# Fitting a nanobody to flagellar FliJ

Let us begin with an arginine. It sits on a helix of our target, the flagellar protein FliJ from Ruegeria, and all three binding loops of the starting nanobody reach it. Every structure here is computed, and every effect on binding is a judgment from a predicted interface, with nothing measured.

Here is the target: MRFTGLADLKRLSDAAFQKEQQTLRPYIEAEAEILQKLSRLDAQLQQTRQNSGQADGYQVTGTDVLWRGWEEATRRKLNTDLARVRAQKLTKMQALRKAFGRKQALGQLLEEQQKARRDMLMKKRSRQ

And here is the starting binder: EVQLVESGGGLVQAGGSLRLSCVASGISISDESMAWYRQPPGNERDWVATIFEENLVYADSVKGRFTVSRDNAKNTLYLQMNSLEPEDTATYYCWDLDDKIWGQGTLVTVSS

This is the structural model for those sequences.
Amino acid sequence: MRFTGLADLKRLSDAAFQKEQQTLRPYIEAEAEILQKLSRLDAQLQQTRQNSGQADGYQVTGTDVLWRGWEEATRRKLNTDLARVRAQKLTKMQALRKAFGRKQALGQLLEEQQKARRDMLMKKRSRQ
Amino acid sequence: EVQLVESGGGLVQAGGSLRLSCVASGISISDESMAWYRQPPGNERDWVATIFEENLVYADSVKGRFTVSRDNAKNTLYLQMNSLEPEDTATYYCWDLDDKIWGQGTLVTVSS
């Protein structure tokens, strides 16, 4: 593509912004999935606590011990994955903010150029 | 703090050449989008050229006469101005599109 003026750069900056939005989307989706899994784990933990609190006499079974071990390990893994995805998301959000800033700046320049052209045409008309 | 300092301006006869420098500090220009503007005496700032990513575009009034380049090792943006005309007389500014900051400008005077 051959770029010959501010309008072409503006179109390029719009495309760059859209590309950064697309690059960010998988990290937003991954974060949401991990948070959903953590929420399901929280609900399961709450149900287990309610069941234990309603039992006659306190009793801890082998199944309860295994589930608590699994839950602790699973939560640790999910939190580790969440931290990693959030760090990646932050980097991509910084790139998106930069692309947006460029898009906005080029938009202002293009508007200023178009206004100056219109003002020149108005001066020509008023001399007639 | 991000700062841009232009230099290289001066008095030159019509048909002559000058190279302007814009030295950046507080940022690396290697990934920045940058522009050159000029403000003729008593007039509004006019866009001269933009480097956006790998793309260079020029105003019609300077196309073929002016060239933008950068030296990443010196963190410097250049404007090479050839075949200068009296209407090129202006204060020249560099501008960082990403951080939206201006330099202080360097005066170029082209005598006839």
């Amino acid at each position: 593509m051959r770029f010959t003026g501010l309008a072409d750069l503006k179109r390029l900056s719009d495309a760059a912004f859209q590309k950064e939005q697309q690059t960010l989307r998988p990290y937003i989706e991954a974060e949401a999935e991990i948070l959903q899994k953590l929420s399901r784990l929280d609900a399961q933990l709450q149900q287990t606590r309610q069941n234990s609190g309603q039992a006659d006499g306190y009793q801890v079974t082998g199944t309860d011990v295994l589930w608590r071990g699994w839950e602790e390990a699973t939560r640790r893994k999910l939190n580790t994955d969440l931290a990693r995805v959030r760090a990646q998301k932050l980097t991509k959000m910084q790139a998106l903010r930069k692309a947006f800033g460029r898009k906005q700046a080029l938009g202002q320049l293009l508007e200023e150029q178009q206004k100056a052209r219109r003002d020149m045409l108005m001066k020509k008309r008023s001399r007639q | 703090e991000v700062q841009l300092v232009e230099s290289g301006g001066g008095l030159v006869q019509a048909g002559g050449s000058l190279r302007l420098s814009c030295v950046a500090s507080g940022i690396s220009i290697s990934d920045e989008s940058m522009a050159w503007y000029r403000q003729p005496p008593g007039n509004e700032r006019d866009w001269v050229a933009t480097i956006f990513e790998e793309n260079l575009v020029y105003a019609d009034s300077v196309k073929g006469r002016f060239t933008v380049s950068r030296d990443n090792a010196k963190n410097t943006l250049y404007l090479q101005m050839n075949s200068l005309e009296p209407e090129d007389t202006a204060t020249y500014y560099c501008w960082d599109l990403d951080d939206k900051i201006w330099g202080q400008g360097t005066l170029v005077t082209v005598s006839s």

We number each chain sequentially, without an antibody scheme, which makes our arginine Arg102. Near it, the target offers Lys98 and a hydrophobic surface of Leu6, Leu9, Leu12, Leu106 and Leu109. Each design is made from the running best and compared with it.

## Methionine in place of Phe52

Methionine in place of Phe52, in CDR2, is predicted to strengthen binding. The phenylalanine ring lies against target Leu9, Leu12, Ser13, Arg102 and Leu106, while methionine keeps only Leu9, Leu12 and Arg102. A flexible chain may settle between leucines and arginine more comfortably than a rigid ring. We carry methionine forward.

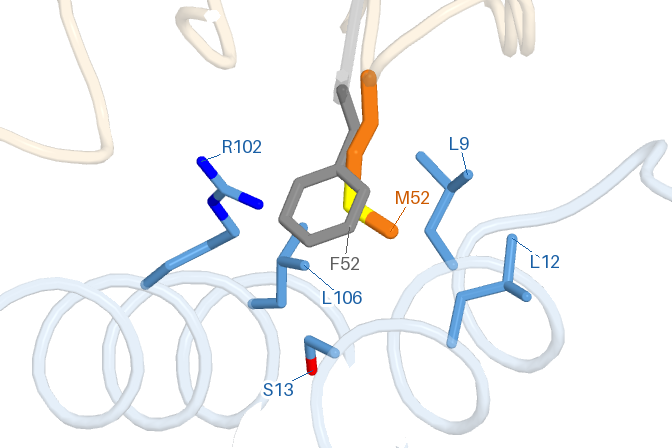
Methionine (orange, new) in place of Phe52 (gray, old), with target Leu9, Leu12, Ser13, Arg102 and Leu106 in blue. These views use one predicted model apiece and draw its polar contacts as dashes; a bond that most other predictions lack is treated as absent in the text.

## Glutamine in place of Ser33

With glutamine in place of Ser33, in CDR1, predicted affinity falls. Serine touches target Arg102 and hydrogen-bonds to it. The glutamine design cannot be placed reliably, so crowding by the longer chain is only a guess. Serine stays.

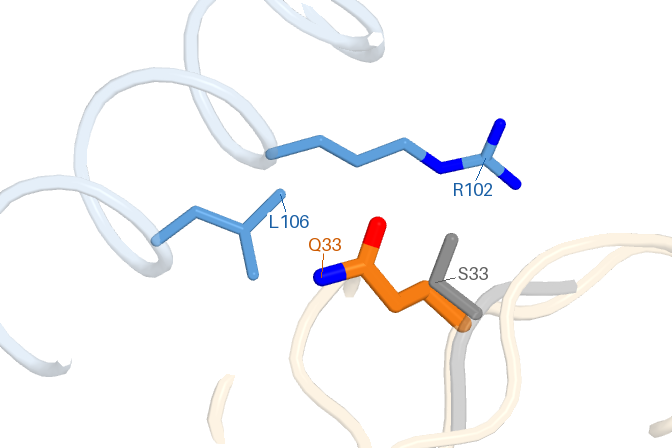
Glutamine in place of Ser33, with target Arg102 and Leu106.

## Leucine in place of Met52

Introducing leucine in place of Met52 is expected to leave binding about the same. Leucine retains target Leu9 and Arg102 but lets go of Leu12, suggesting that another aliphatic side chain can serve here. We keep methionine.

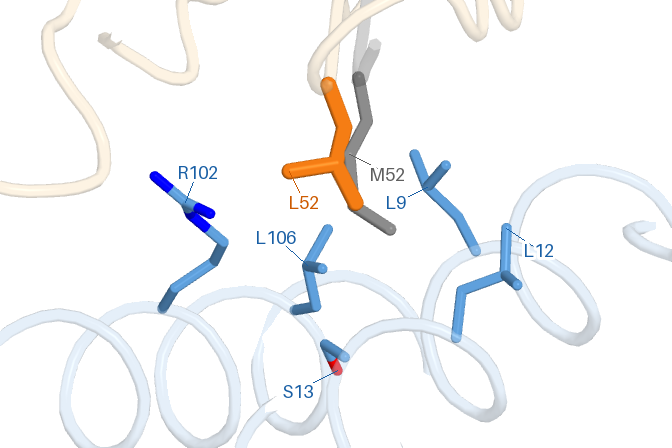
Leucine in place of Met52, with target Leu9, Leu12 and Arg102.

## Alanine in place of Val57

Put alanine in place of Val57, in CDR2, and computed affinity increases relative to the running best. Valine touches target Thr4, Gly5, Leu6 and Leu9; alanine touches just Leu9. But binder Ile51 and Leu56 now meet target Met1, and binder Glu54 forms a backbone-to-backbone hydrogen bond with target Arg2. The smaller side chain may let the target's N-terminal segment lie along CDR2. Alanine goes forward.

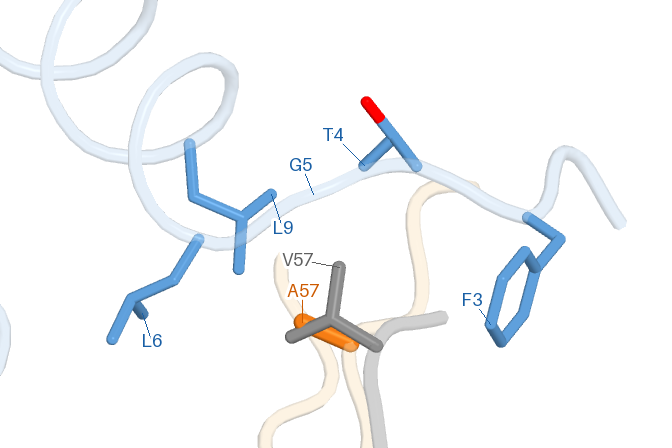
Alanine in place of Val57, with target Phe3, Thr4, Gly5, Leu6 and Leu9.

## Alanine in place of Ser33

Here is the prediction for alanine in place of Ser33: binding is up. Alanine gives up serine's hydrogen bond to target Arg102 but still rests against it, and the backbone of binder Asp31 picks up a hydrogen bond to that arginine. Contacts elsewhere with target Phe3, Lys98 and Gly101 drop away. Perhaps a methyl group is enough when the backbone supplies the polar partner. We adopt the mutation.

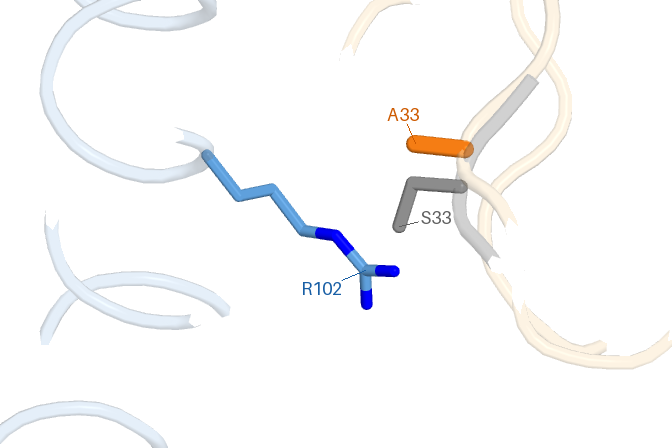
Alanine in place of Ser33, with target Arg102.

## Phenylalanine in place of Ala57

If the binder is given phenylalanine in place of Ala57, it is expected to bind far worse. In the running best, alanine sits against target Gly5 and Leu9. The ring reaches Phe3, Leu9 and Leu12, but the binder shifts, and its framework Trp47 leaves target Leu109 and Gln113. Bulk here seems to disturb the wider fit despite the new contacts. Alanine stays.

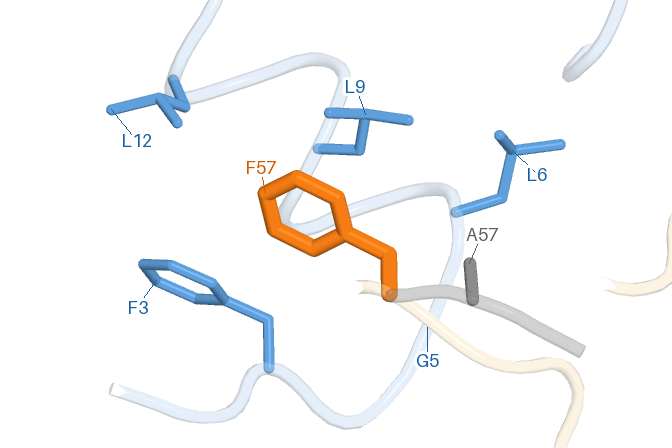
Phenylalanine in place of Ala57, with target Phe3, Gly5, Leu9 and Leu12.

## Serine in place of Asp31

Serine in place of Asp31, in CDR1, leaves predicted binding essentially unchanged. Both residues hydrogen-bond to target Arg102 through their backbone, which probably explains why the acidic side chain is dispensable. The running best keeps aspartate.

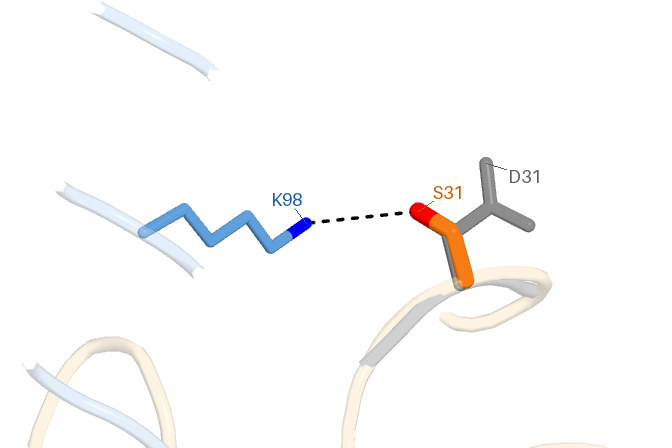
Serine in place of Asp31, with target Lys98.

## Serine in place of Ala33 and phenylalanine in place of Met52

As a result of serine in place of Ala33 and phenylalanine in place of Met52, some modelled affinity is lost. Serine recovers its hydrogen bond to target Arg102, and the ring regains target Ser13 and Leu106, so added contacts need not mean a better fit. We cannot divide the loss between these reversions, though it agrees with the earlier single mutations. Neither is kept.

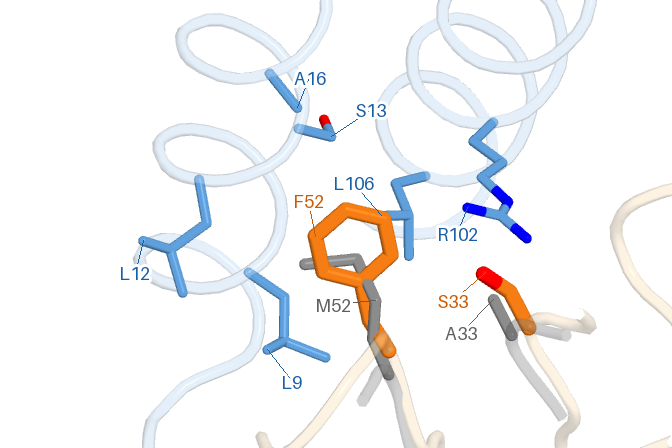
Serine in place of Ala33 and phenylalanine in place of Met52, with target Leu9, Leu12, Ser13, Arg102 and Leu106.

## Tyrosine in place of Glu32 and arginine in place of Thr50

Introducing tyrosine in place of Glu32 and arginine in place of Thr50 is predicted to lower binding sharply. Beforehand, Glu32 in CDR1 forms a salt bridge with target Lys98, and Thr50 in CDR2 rests on target Leu9. Afterward, there is no trustworthy arrangement to inspect. Losing the bridge could hurt, as could pushing a long, charged chain among leucines, but we cannot separate the two. Both mutations are dropped.

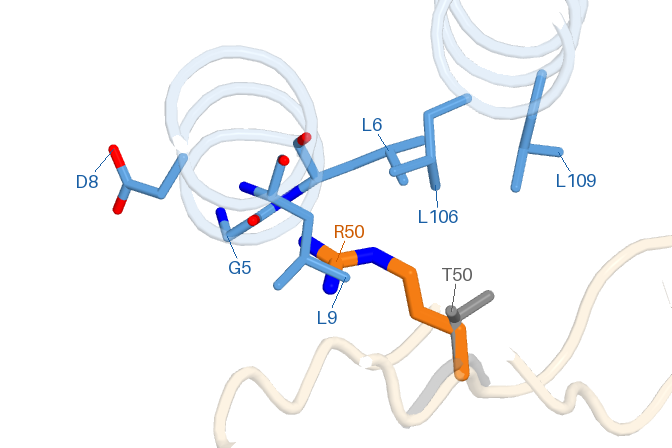
Arginine in place of Thr50, overlaid on the earlier pose, with target Leu6, Asp8, Leu9, Leu106 and Leu109.

## Tyrosine in place of Asp98

Put tyrosine in place of Asp98, in the binder's CDR3, and computed affinity falls far below the running best. Aspartate touches the target's Lys98 and forms a salt bridge with its Arg102. Tyrosine lies against target Lys98 and Gly101 but has no charge to offer, and binder Met52 also loses Arg102. The missing charge pair is a likely cause. Aspartate stays.

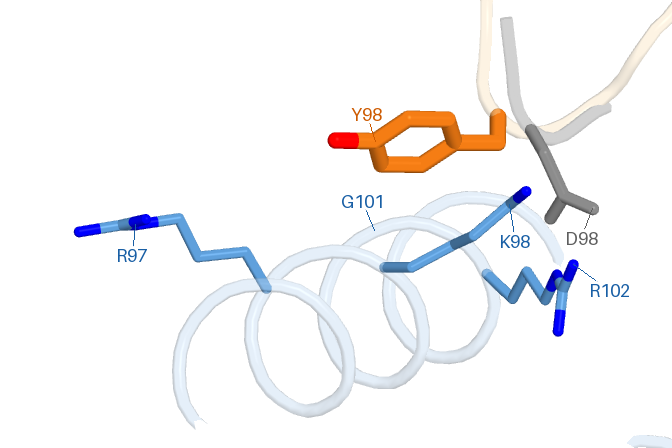
Tyrosine in place of binder Asp98, with target Arg97, Lys98, Gly101 and Arg102.

## Lysine in place of Asp98

Here is the call for lysine in place of Asp98: predicted binding is far down. The salt bridge disappears, and the new lysine only grazes target Lys98 and Arg102. A positive side chain is plausibly repelled by these positive neighbors. Again we keep aspartate.

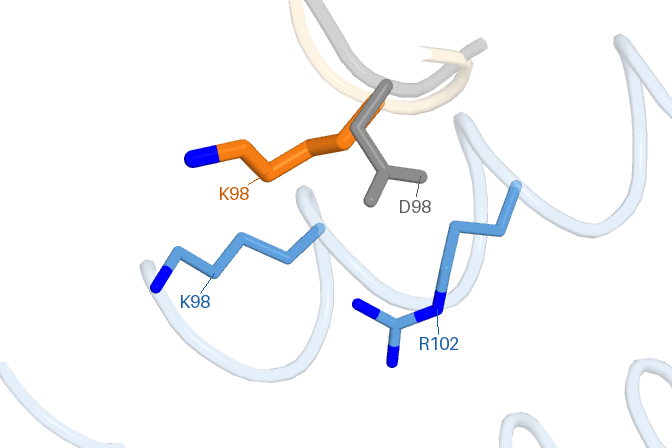
Lysine in place of binder Asp98, with target Lys98 and Arg102.

## Tyrosine in place of Asn55 and histidine in place of Lys100

Given tyrosine in place of Asn55 and histidine in place of Lys100, the nanobody is expected to bind better. In CDR2, tyrosine keeps asparagine's contacts with target Leu9 and Leu12, extends to Arg2 and Thr4, and hydrogen-bonds to Arg2. A ring with a polar tip seems suited to that mixed surface.

In CDR3, lysine has no steady partner, whereas histidine lies against target Gly101 and Ala105 and hydrogen-bonds to the Gly101 backbone. Such small residues leave room for a ring to approach a helix. Binder Glu53 also gains a salt bridge to target Arg102, and binder Trp95 meets target Ala105 and Leu109. Neither mutation can claim the credit alone, and both go forward.

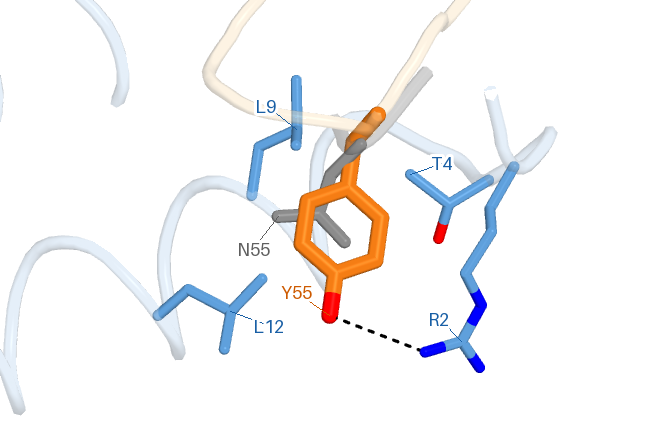
Tyrosine in place of Asn55, with target Arg2, Thr4, Leu9 and Leu12.

## Leucine in place of Asp99

Leucine in place of Asp99, in CDR3, leaves modelled binding about where it is. A salt bridge to target Lys98 becomes simple packing, while binder Arg45 gains a bridge to target Glu112. Either the original bridge matters little or other contacts compensate. We stay with aspartate.

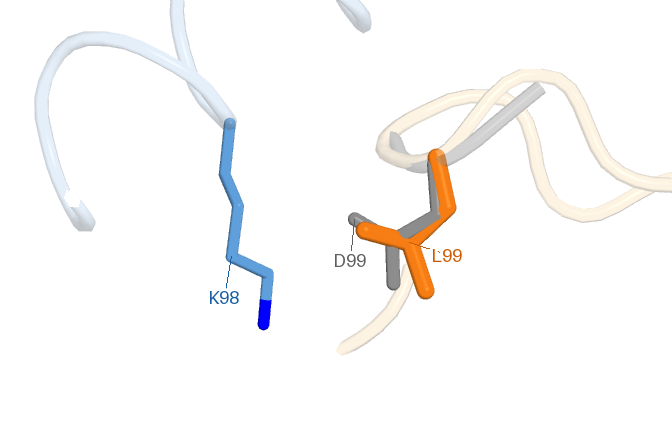
Leucine in place of Asp99, with target Lys98.

## Asparagine in place of Tyr58

With asparagine in place of Tyr58, in CDR2, predicted affinity is neither clearly gained nor lost. Tyrosine leans on target Phe3, which asparagine hardly reaches, and nearby packing on target Arg2 and Gly5 also goes. This aromatic contact appears optional, but the running best keeps it.

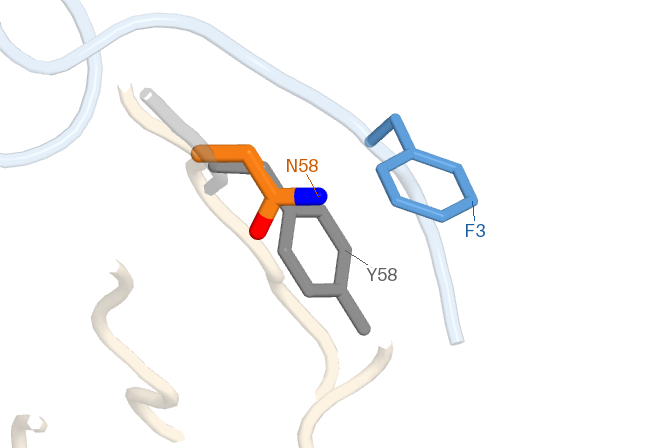
Asparagine in place of Tyr58, with target Phe3.

## Lysine in place of Leu97

Introducing lysine in place of Leu97, in CDR3, is expected to lower binding greatly. Leucine covers target Ala105 and Leu106, a nonpolar patch where burying a charge would be costly. That remains an inference, because the lysine design yields no dependable pose. Leucine stays.

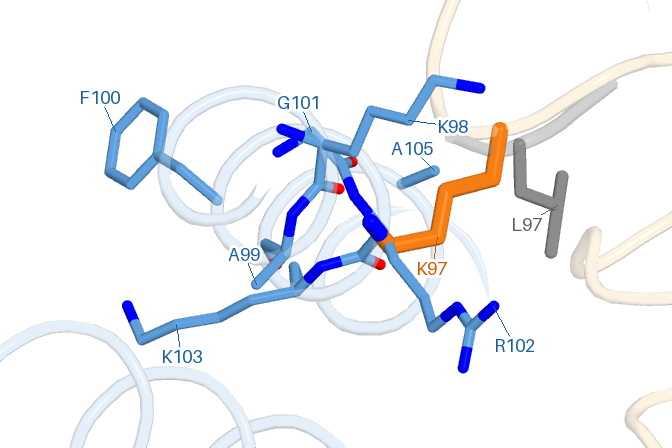
Lysine in place of Leu97, overlaid on the earlier pose, with target Lys98, Gly101, Arg102 and Ala105.

## Valine in place of Ile51

Put valine in place of Ile51, in CDR2, and computed affinity roughly matches the running best. Isoleucine touches target Met1, while the shorter valine only brushes it. This contact at the tip of the target chain seems to contribute little. We retain isoleucine.

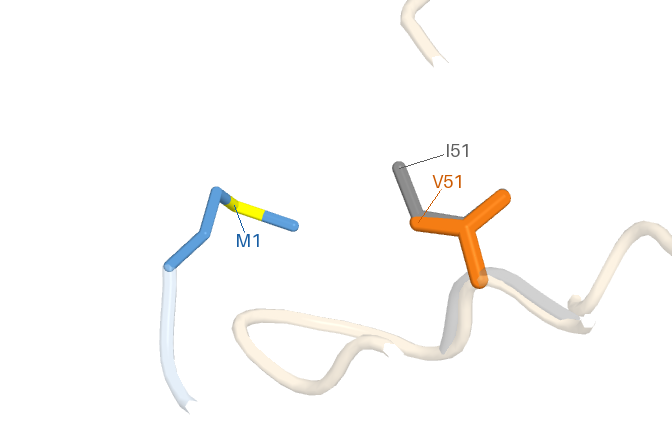
Valine in place of Ile51, with target Met1.

## Asparagine in place of Asp99

The prediction for asparagine in place of Asp99 is that binding is flat. The neutral amide loses the salt bridge and scarcely meets target Lys98, and binder Asp60 loses its bridge to target Arg117. Together with the leucine design, this suggests that binder position 99 needs no charge. The running best is unchanged.

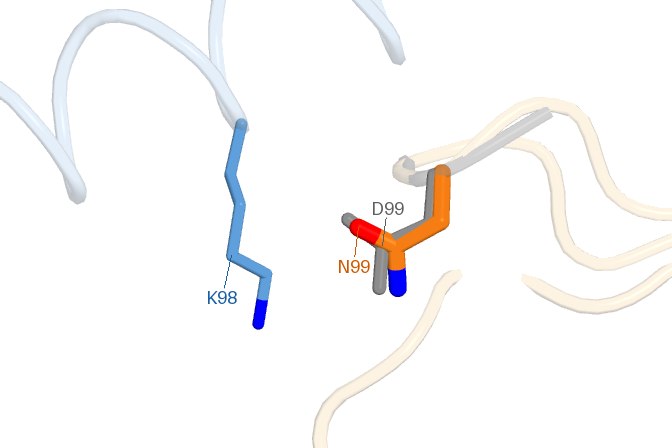
Asparagine in place of Asp99, with target Lys98.

## Valine in place of Asp98

If the binder is given valine in place of Asp98, it is predicted to bind far worse. Valine touches target Gly101 and Arg102 without aspartate's salt bridge, and binder Trp95 leaves target Ala105 and Leu109. Aromatic, positive and aliphatic replacements all fare badly, which points to the negative charge as what matters. We keep aspartate.

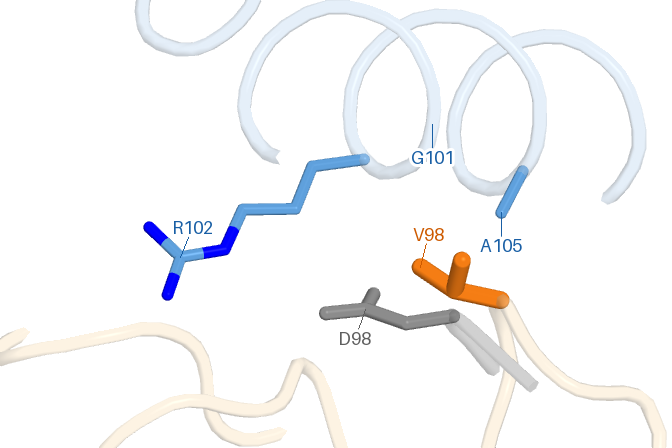
Valine in place of Asp98, the old binder overlaid on the new pose, with target Gly101, Arg102 and Ala105.

## Asparagine in place of Asp31 and valine in place of Ile51

Asparagine in place of Asp31 and valine in place of Ile51 together leave predicted binding much the same. The backbone hydrogen bond to target Arg102 survives, and the contact with target Met1 fades, echoing the single mutations at these positions. Neither is carried forward.

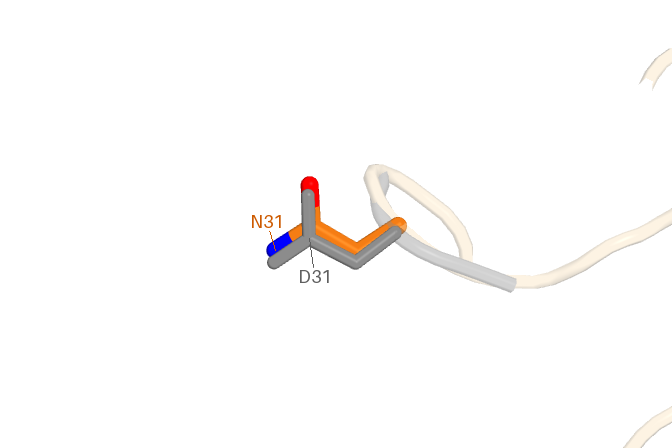
Asparagine in place of Asp31, with no target residue near enough to draw.

## What this target wants from a binder

The best design overall carries Ala33, Met52, Tyr55, Ala57 and His100. Its predicted binding is far better than that of the start, and its modelled interface is moderately confident.

Here is its sequence: EVQLVESGGGLVQAGGSLRLSCVASGISISDEAMAWYRQPPGNERDWVATIMEEYLAYADSVKGRFTVSRDNAKNTLYLQMNSLEPEDTATYYCWDLDDHIWGQGTLVTVSS

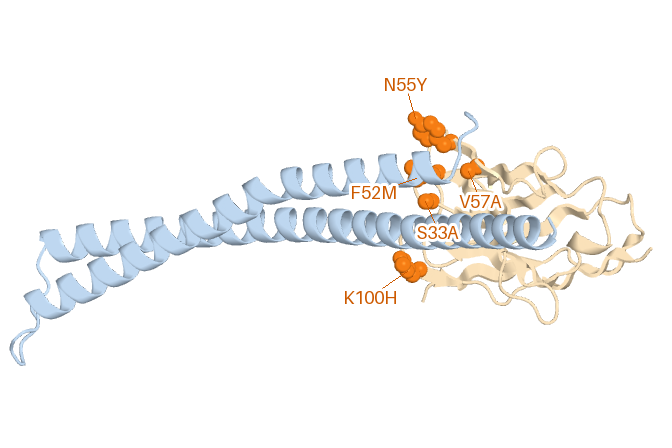
The whole final complex, with the target pale blue, the binder pale orange and side chains that differ from the start as orange spheres.

So we return to target Arg102. The predictions favor a binder that meets it with a negative charge from Asp98, a small alanine at 33, and methionine or leucine at 52. They favor hydrophobic Leu97 over target Ala105 and Leu106, and a small residue at binder position 57, beside the target's N-terminal segment. Binder Tyr55 and His100, which combine packing with hydrogen bonds, are favored as a pair. Binder positions 31, 51, 58 and 99 tolerate the replacements tried.

The predictions argue against glutamine at 33, phenylalanine at 52 or 57, lysine at 97, and tyrosine at 32 combined with arginine at 50. Most consistently, they argue against giving up the binder's aspartate at 98.